# Reading a Nanobody Interface on YhcF, Swap by Swap

The surface covered here is a strip where helix meets loop. One part is helical and carries charged side chains; the other is a run of loop rich in proline, alanine and leucine. It belongs to YhcF from Jiangella, a transcriptional regulator of the GntR family, whose members bind DNA through a winged helix-turn-helix domain. The binder is a nanobody, a single antibody domain that reaches its target mainly through three loops, CDR1, CDR2 and CDR3. Structures and outcomes alike are computed, not measured: every verdict on binding below rests on a predicted interface score.

Target, YhcF: MTVADEFDPDEDRPGYKLVHLADHLTAKIADGRLSAGARLPSQRDMAAEYRVSTNTIVRALDVLRERGLIVTFRYKGTYVVEDPAPLLEPLDGTEGEESTS

Starting nanobody: EVQLQASGGGFVQPGGSLRLSCAASGAIDSLSNSGWFRQAPGKEREFVSAINIYNSNLHYYADSVKGRFTISRDNSKNTVYLQMNSLRAEDTATYYCAWLRRYRSGGGEVYWGQGTQVTVSS

Structure prediction before any mutation:
Amino acid sequence: MTVADEFDPDEDRPGYKLVHLADHLTAKIADGRLSAGARLPSQRDMAAEYRVSTNTIVRALDVLRERGLIVTFRYKGTYVVEDPAPLLEPLDGTEGEESTS
Amino acid sequence: EVQLQASGGGFVQPGGSLRLSCAASGAIDSLSNSGWFRQAPGKEREFVSAINIYNSNLHYYADSVKGRFTISRDNSKNTVYLQMNSLRAEDTATYYCAWLRRYRSGGGEVYWGQGTQVTVSS
Repeated sequence: MTVADEFDPDEDRPGYKLVHLADHLTAKIADGRLSAGARLPSQRDMAAEYRVSTNTIVRALDVLRERGLIVTFRYKGTYVVEDPAPLLEPLDGTEGEESTS
Repeated sequence: EVQLQASGGGFVQPGGSLRLSCAASGAIDSLSNSGWFRQAPGKEREFVSAINIYNSNLHYYADSVKGRFTISRDNSKNTVYLQMNSLRAEDTATYYCAWLRRYRSGGGEVYWGQGTQVTVSS
């Protein structure tokens, strides 16, 4: 067990729910419960899992992108980052895996 | 708006060690990754090492420095370190630290420190 096993969206603590969720997801990435290179569930599935609105998920994922912890590839999904070398270059979510199609 | 202070360079004999530091100050709240690049005279700037400040397991080394260099962070000081051991003449270069800000809308910005000279010579 690590910092937190489950996210409680109704916990009475200071700050926005999206920030608390972002911190929870950051901890899961750091302790390996969300593996490097793994594809995240859909935003709809995440909203159901964490019992928050889809908008809260979108906002929390924006924070994770700002933190350099996830990357989104258009039409491919959102993935946990596994190699920080490209993260020192200006990248956005539209650059994806090398494509031959 | 973001100021980087790099330090720790110098002259050292082959096999020696140096520790570089890069402290960030100013508008640092959304900085995410930090790392080091180096440039020898007449050569292109090359990547050395990087680390994510929110997940220290997310780090990487250029093949030429693996096993000899270690990157680490101290978030209480907003500082990233590069411990350079077993230094060789080929490590002689100006070393530049960098910090990355990522924007929520996509893209990002890289902030560069002033160079610090590392010279490895007999």

Residues are numbered sequentially along each chain. In the starting model, the binder's CDR3 residue Arg104 forms a salt bridge with the target's Glu66, and CDR1 residues Ser30 and Ser32 touch the target's Glu66 and Arg67. In CDR2, Tyr54 lies against the target's Arg67 and Leu69, while Asn52 and Asn57 hydrogen-bond to the target's backbone. Ala50, Leu58 and Leu100, with framework residues Phe37, Phe47 and Tyr60, cover the target's greasy loop between Val81 and Leu88. This design is the first reference. Each new design changes two residues of the current reference.

1. The first design combines Ser30 to Gly in CDR1 with Ala50 to Tyr in CDR2. The double variant may well bind the target much less tightly than the reference, by prediction, so the reference stands. In the reference, Ser30 touches the target's Glu66, and Ala50 sits against Pro84 and Leu88. The variant cannot be placed on the target with confidence, so its new contacts are unknown. A likely reason is size: tyrosine is far bulkier than the alanine it replaces beside Pro84 and Leu88. The loss of the serine side chain may also contribute.

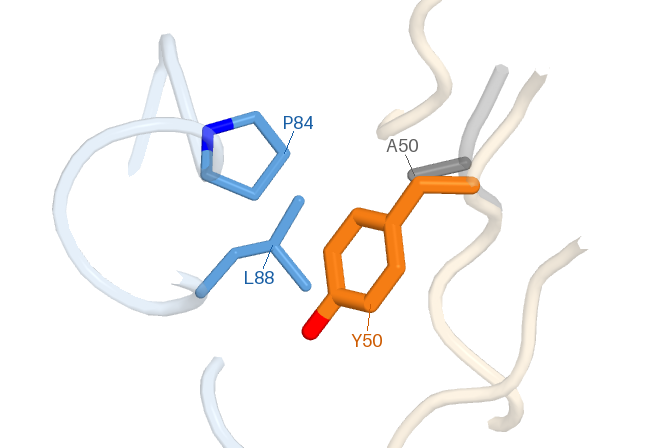
Ala50 to Tyr near the target's Pro84 and Leu88, with the old side chain in gray, the new one in orange and the target's residues in blue. The close-ups each come from a single predicted structure, whose polar contacts are dashed; some don't hold up in repeat predictions, and the text doesn't count them.

2. The second design pairs Gly35 to Leu in CDR1 with Gly107 to Pro in CDR3. Predicted engagement of the target wanes sharply, and the reference is kept. Gly35 only grazes the target's Leu88, and Gly107 has no lasting contact with the target, so little direct contact was at stake. No reliable placement emerges for the variant. Both swaps replace the smallest residue with something larger, and proline is also rigid, so the harm may come through the shape of the binder's own loops.

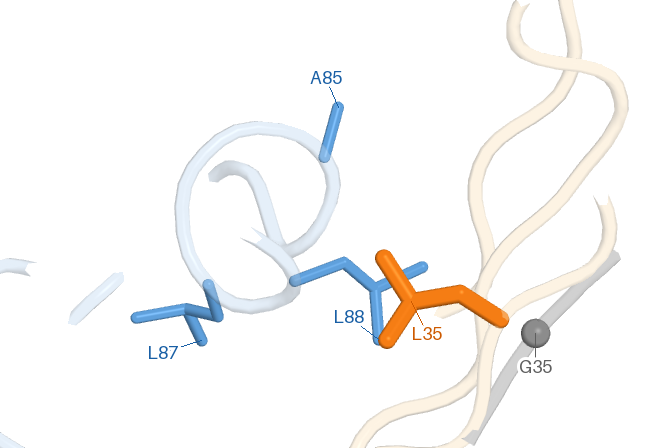
Gly35 to Leu, laid onto the earlier design's pose, with the target's Ala85, Leu87 and Leu88.

3. The third design joins Ile53 to Leu in CDR2 with Arg104 to Ala in CDR3. Together the swaps are expected to raise affinity for the target, and this design becomes the reference, carrying Leu53 and Ala104 forward. The contacts do not explain the gain. Residue 53 has no steady contact with the target before or after. Arg104 gives up its salt bridge with the target's Glu66, although the small Ala104 still touches Asp62 and Glu66. Elsewhere, Leu58 loses its contacts with the target's Glu82 and Pro84. What the model does suggest is that this salt bridge is not essential.

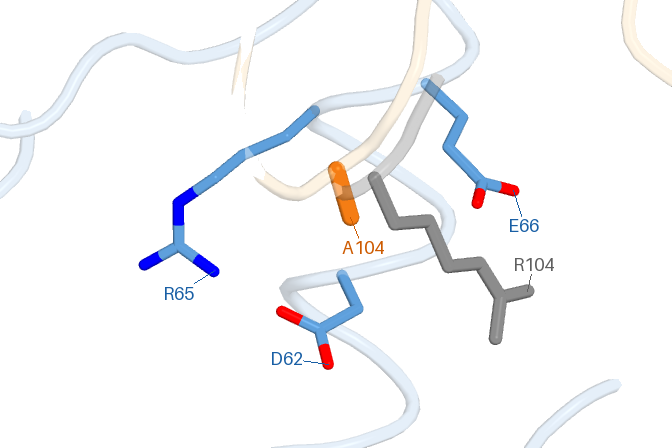
Arg104 to Ala beside the target's Asp62, Arg65 and Glu66, with the old binder laid onto the new pose.

4. The fourth design brings in Asn52 to Tyr in CDR2 and Leu100 to Phe in CDR3. The mutant should, by prediction, bind the target far less avidly than the reference, which is retained. Asn52 hydrogen-bonds through its side chain to the target's backbone at Arg67, and Leu100 rests against Pro90. The model offers no trustworthy position for the variant. Both new side chains are larger aromatic ones, and crowding is a plausible cause, though the two effects cannot be separated.

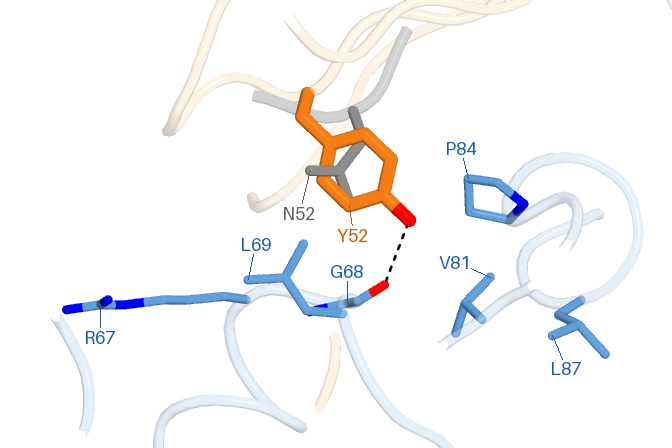
Asn52 to Tyr, shown with the target's Arg67, Gly68, Leu69, Val81, Pro84 and Leu87.

5. The fifth design sets Ser32 to Glu in CDR1 alongside Ala98 to Arg at the start of CDR3. This pair may well bind the target much less tightly than the reference, according to the prediction, and is not carried forward. Ser32 touches the target's Arg67, while Ala98 has no steady contact with the target. The variant's pose is too uncertain to interpret. Charge at position 32 does not account for the result, since a negative glutamate would be expected to suit a positive arginine. The contacts leave the loss unexplained.

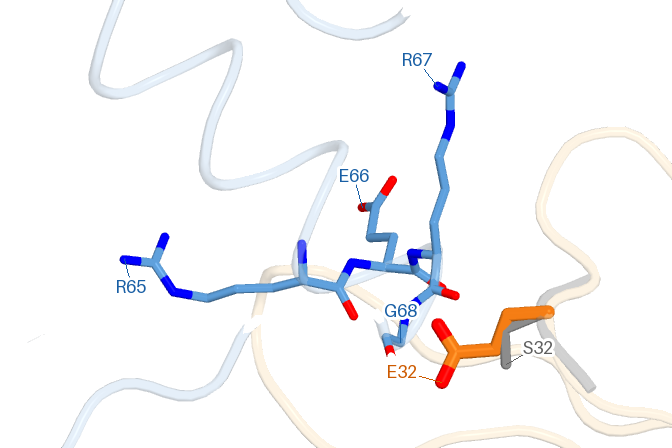
Ser32 to Glu, laid onto the earlier design's pose, near the target's Arg65, Glu66, Arg67 and Gly68.

6. The sixth design changes Asn33 to Met in CDR1 and Leu58 to Ser in CDR2. Predicted engagement of the target wanes, plainly but not drastically, and the reference holds. Met33 keeps the contact that Asn33 makes with the target's Leu87. Ser58, by contrast, loses Leu58's hold on Val81, which fits a small polar side chain replacing a larger greasy one. The binder also shifts: Asn52 now hydrogen-bonds to the target's backbone at Gly68, and Arg102 gains contact with Leu87 and a hydrogen bond to its backbone. These gains do not offset the predicted loss.

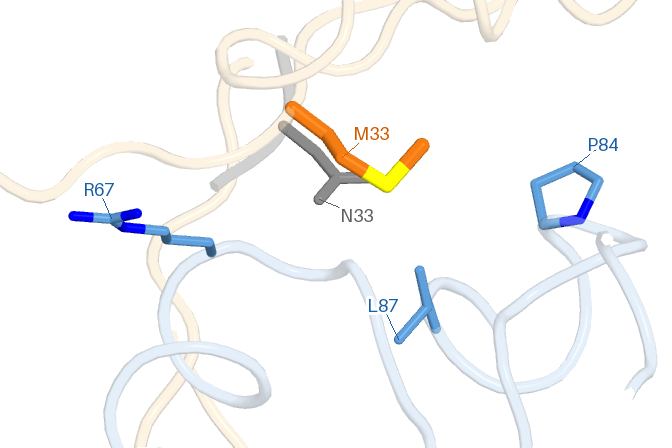
Asn33 to Met, with the target's Arg67, Pro84 and Leu87.

7. The seventh design carries Asn52 to Leu in CDR2 and Arg102 to Asn in CDR3. The pair is expected to lower affinity for the target severely, so the reference remains. Asn52 supplies the hydrogen bond to the target's backbone at Arg67; Arg102 touches Glu66 and hydrogen-bonds to the backbone of Pro86. The modelled variant settles nowhere convincingly. Leucine cannot make a side-chain hydrogen bond, and asparagine lacks the positive charge that suits Glu66, so either swap could contribute.

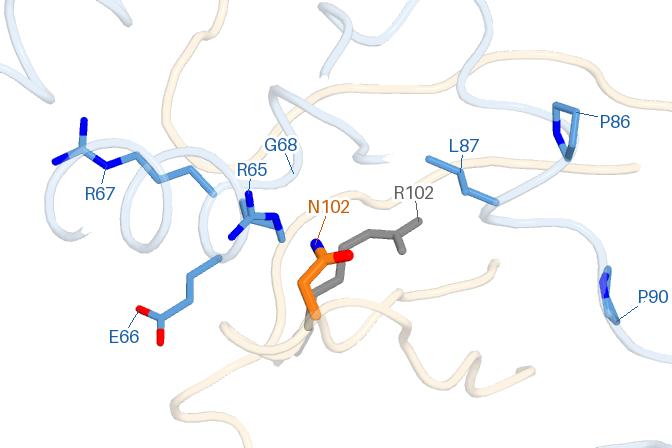
Arg102 to Asn, with the target's Arg65, Glu66, Arg67, Gly68, Pro86, Leu87 and Pro90.

8. The eighth design contains Asn52 to Asp and Leu58 to Ile, both in CDR2. The mutant should bind the target far less avidly than the reference, by prediction, and is set aside. Asn52 again stands to lose its hydrogen bond to the target's backbone at Arg67, and Leu58 its contact with Val81. No dependable pose shows what replaces them. These are modest changes in size: aspartate adds a negative charge, while isoleucine is as greasy as leucine but differently branched. The contacts do not say why the predicted loss is so large.

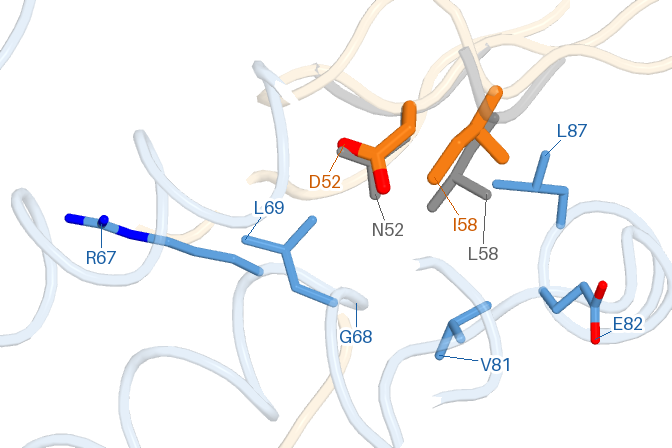
Asn52 to Asp and Leu58 to Ile, laid onto the earlier design's pose, with the target's Arg67, Gly68, Leu69, Val81, Glu82 and Leu87.

9. The ninth design couples Asn55 to Tyr in CDR2 with Leu100 to Phe in CDR3. It may well bind the target much less tightly than the reference, in the model's estimate, and the reference stays. Here the new contacts can be read. Tyr55 keeps Asn55's contact with the target's Ala30 and adds Thr26, while Phe100 trades Pro90 for Leu87 and Leu88. The binder shifts, and Phe47, Ala50 and Leu58 pick up new neighbors. In exchange, Asn33 loses Leu87, Tyr54 loses Leu69 and Arg102 loses Glu66. Larger side chains may gain local contact at the cost of the wider fit.

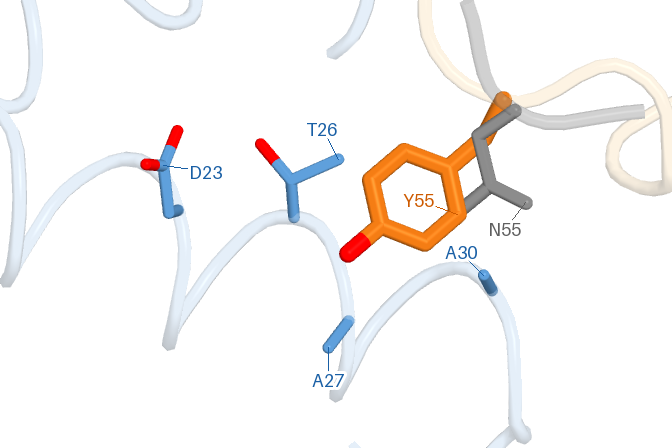
Asn55 to Tyr beside the target's Asp23, Thr26, Ala27 and Ala30, with the old binder laid onto the new pose.

10. The tenth design introduces Asn33 to Ser in CDR1 and Val110 to Leu in CDR3. Predicted engagement of the target intensifies, and this design becomes the reference, with Ser33 and Leu110 added to Leu53 and Ala104. Ser33 keeps Asn33's contact with the target's Leu87 and gains a side-chain hydrogen bond to that residue's backbone. Leu110, however, only skims Leu88 and Pro90, where Val110 had rested firmly against Pro90. The new hydrogen bond is the likelier source of the gain, but the swaps were not tested apart.

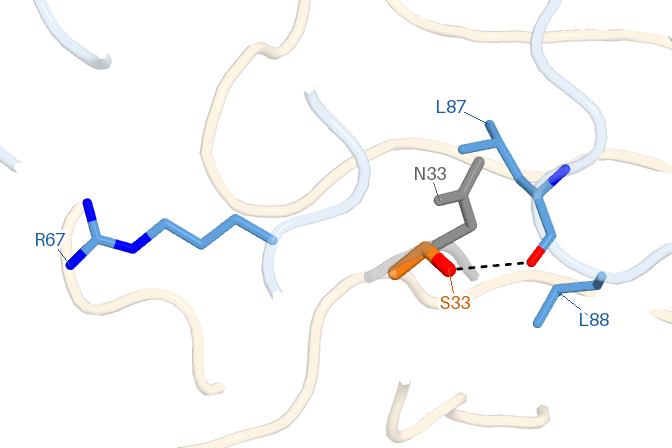
Asn33 to Ser, with the target's Arg67, Leu87 and Leu88.

11. The eleventh design alters CDR2 twice, with Tyr54 to Arg and Leu58 to Ile. The two swaps are expected to lower affinity for the target greatly, leaving the reference in place. Tyr54 touches the target's Thr26, Arg67 and Leu69, and Leu58 covers Val81. The variant has no well-defined modelled placement. Arginine brings a positive charge close to the target's own Arg67, where repulsion is likely, but Ile58 may share the blame.

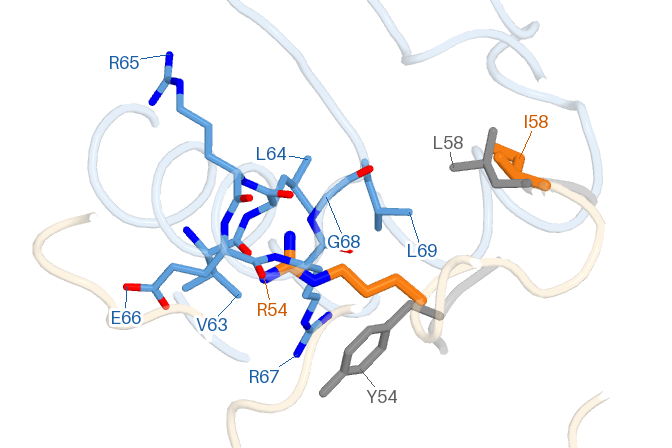
Tyr54 to Arg and Leu58 to Ile, laid onto the earlier design's pose, with target residues Val63 through Leu69.

12. The twelfth design has Tyr54 to Arg again, now with Leu100 to Val in CDR3. The mutant should bind the target far less avidly than the reference, the prediction says, and the reference is unchanged. Tyr54 has the same three target neighbors as before, and Leu100 now lies against Leu88. Once more the pose is unresolved. Arg54 does badly beside a second, different partner, which strengthens the suspicion of a charge clash with Arg67, while the shorter valine may also cover Leu88 less well.

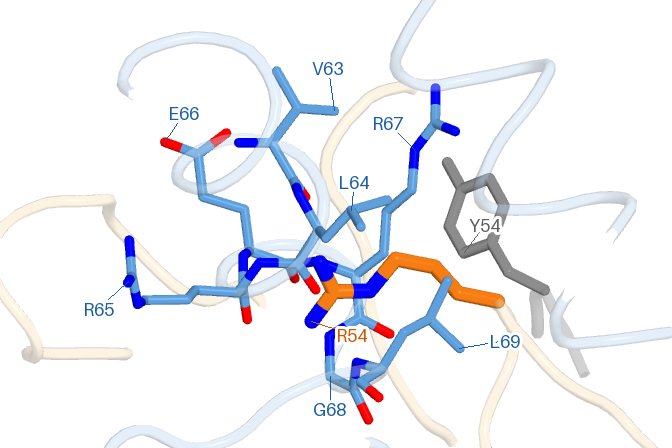
Tyr54 to Arg, laid onto the earlier design's pose, with target residues Val63 through Leu69.

13. The thirteenth design places Tyr54 to Trp and Leu58 to Arg together in CDR2. The combination may well bind the target much less tightly than the reference, by prediction, and goes no further. The contacts at stake are Tyr54's with the target's Thr26, Arg67 and Leu69, and Leu58's with Val81. The variant's position is left open by the model. Trp54 remains aromatic but is bulkier, whereas Arg58 puts a charge against greasy Val81. The second change looks the harsher, though this pair cannot prove it.

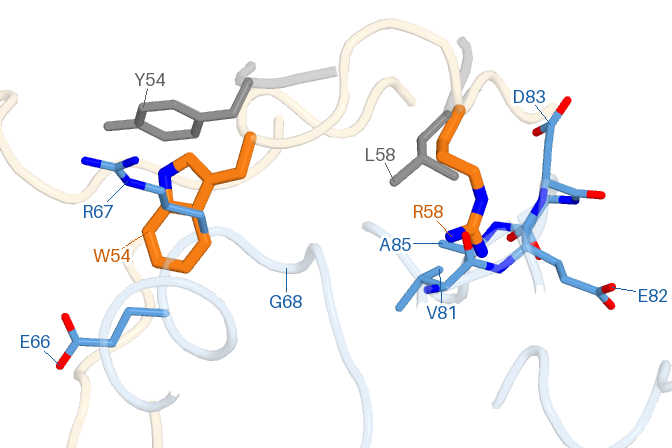
Tyr54 to Trp and Leu58 to Arg, laid onto the earlier design's pose, with the target's Glu66, Arg67, Gly68, Val81, Glu82, Asp83, Pro84 and Ala85.

14. The fourteenth design puts glutamine at two sites, Ser33 to Gln in CDR1 and Tyr54 to Gln in CDR2. Predicted engagement of the target wanes steeply, and the reference persists. Ser33 supplies the hydrogen bond to the backbone of the target's Leu87, and Tyr54 the aromatic contact with Thr26, Arg67 and Leu69. How the variant would sit is unclear. Glutamine is polar and has no ring, so it is a poor substitute for tyrosine over Leu69; at position 33 it is simply longer than serine.

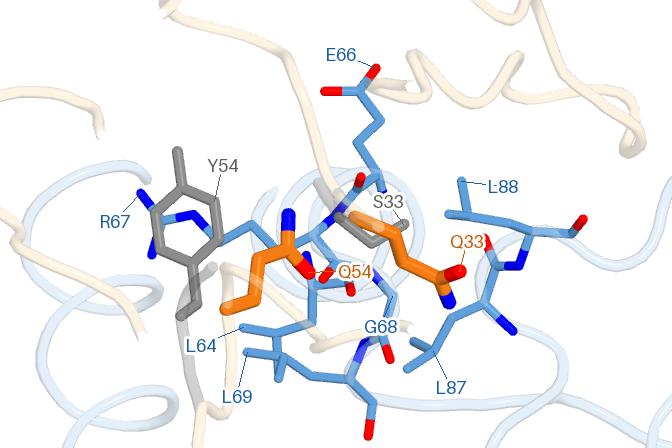
Ser33 to Gln and Tyr54 to Gln, laid onto the earlier design's pose, with the target's Leu64, Glu66, Arg67, Gly68, Leu69, Leu87 and Leu88.

15. The fifteenth design unites Tyr54 to Asp in CDR2 with Arg102 to Tyr in CDR3. The pair is expected to lower affinity for the target heavily, and the reference is kept. Tyr54 makes its usual contacts, while Arg102 touches the target's Glu66 and hydrogen-bonds to the backbone of Pro86. The model commits to no arrangement for the variant. Asp54 might attract Arg67, but it is too small and polar to replace the ring over Leu69, and Tyr102 lacks the positive charge that suits Glu66.

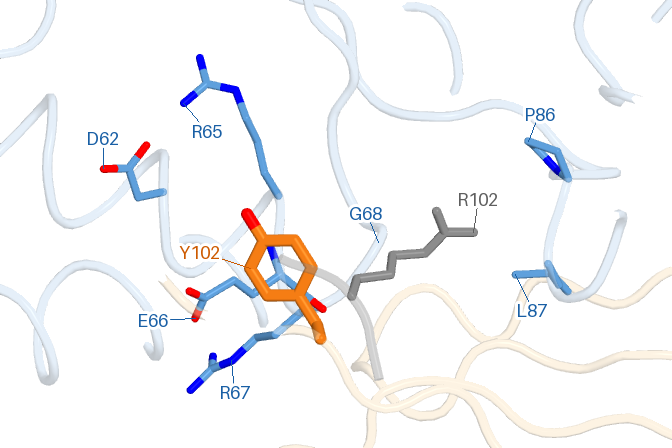
Arg102 to Tyr, laid onto the earlier design's pose, with the target's Asp62, Arg65, Glu66, Arg67, Gly68, Pro86 and Leu87.

16. The sixteenth design makes the swaps Ser33 to Gly in CDR1 and Tyr54 to Trp in CDR2. The mutant should, by prediction, bind the target far less avidly than the reference, which again stands. Glycine has no side chain with which to keep Ser33's hydrogen bond to the backbone of the target's Leu87. Trp54 keeps an aromatic ring where Tyr54 meets Thr26, Arg67 and Leu69, but needs more room. With no confident placement to inspect, the shares of the two swaps stay unknown.

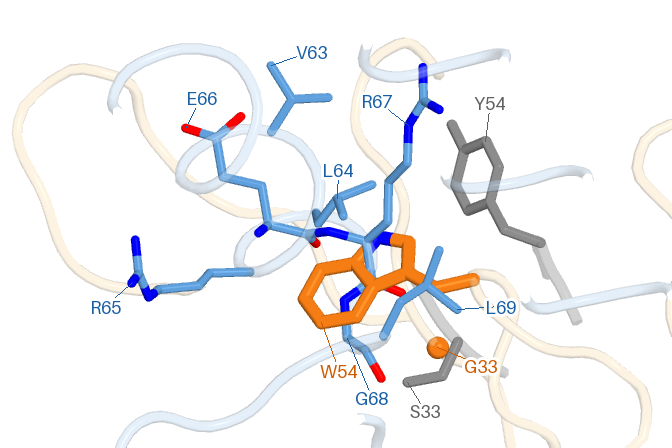
Ser33 to Gly and Tyr54 to Trp, laid onto the earlier design's pose, with target residues Val63 through Leu69.

The best design overall is therefore the one from the tenth trial, with Ser33, Leu53, Ala104 and Leu110. It is predicted to bind much more tightly than the starting nanobody, though its modelled interface is only moderately confident.

Final nanobody: EVQLQASGGGFVQPGGSLRLSCAASGAIDSLSSSGWFRQAPGKEREFVSAINLYNSNLHYYADSVKGRFTISRDNSKNTVYLQMNSLRAEDTATYYCAWLRRYASGGGELYWGQGTQVTVSS

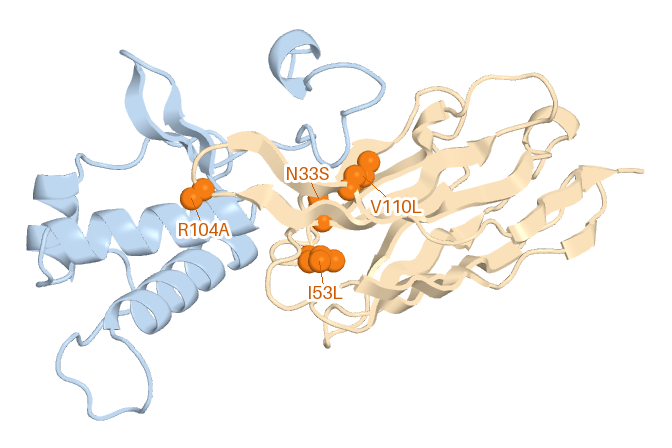
The whole final complex, with the target in pale blue, the binder in pale orange and the side chains that differ from the start as orange spheres.

**What this target wants from a binder**

Since every design changed two residues, these lessons describe what the predictions favor, not proven effects of single swaps.

The predictions favor a tyrosine at position 54, against the target's Thr26, Arg67 and Leu69. Arginine, tryptophan, glutamine and aspartate all appear in much weaker designs, arginine with two different partners. Position 52 favors asparagine, whose side chain hydrogen-bonds to the target's backbone at Arg67; tyrosine, leucine and aspartate all fare badly in their pairs. Position 33 favors a small side chain that can hydrogen-bond to the backbone of Leu87: serine appears in the better design, while methionine, glutamine and glycine appear in weaker ones.

Over the greasy loop, leucine is the safest choice at position 58, beside Val81, and at position 100, near Leu88. Small Ala50 fits beside Leu87 and Leu88, and a tyrosine there is a risk. Arg102 suits the target's Glu66 and also reaches the backbone of Pro86, so a positive side chain is worth keeping. At position 104, alanine is acceptable even though it gives up a salt bridge with Glu66.

What to avoid is extra bulk where the fit is already close, a positive charge facing Arg67, polar or charged groups over Val81, and replacement of the glycines at 35 and 107. The last warning rests on a single paired design.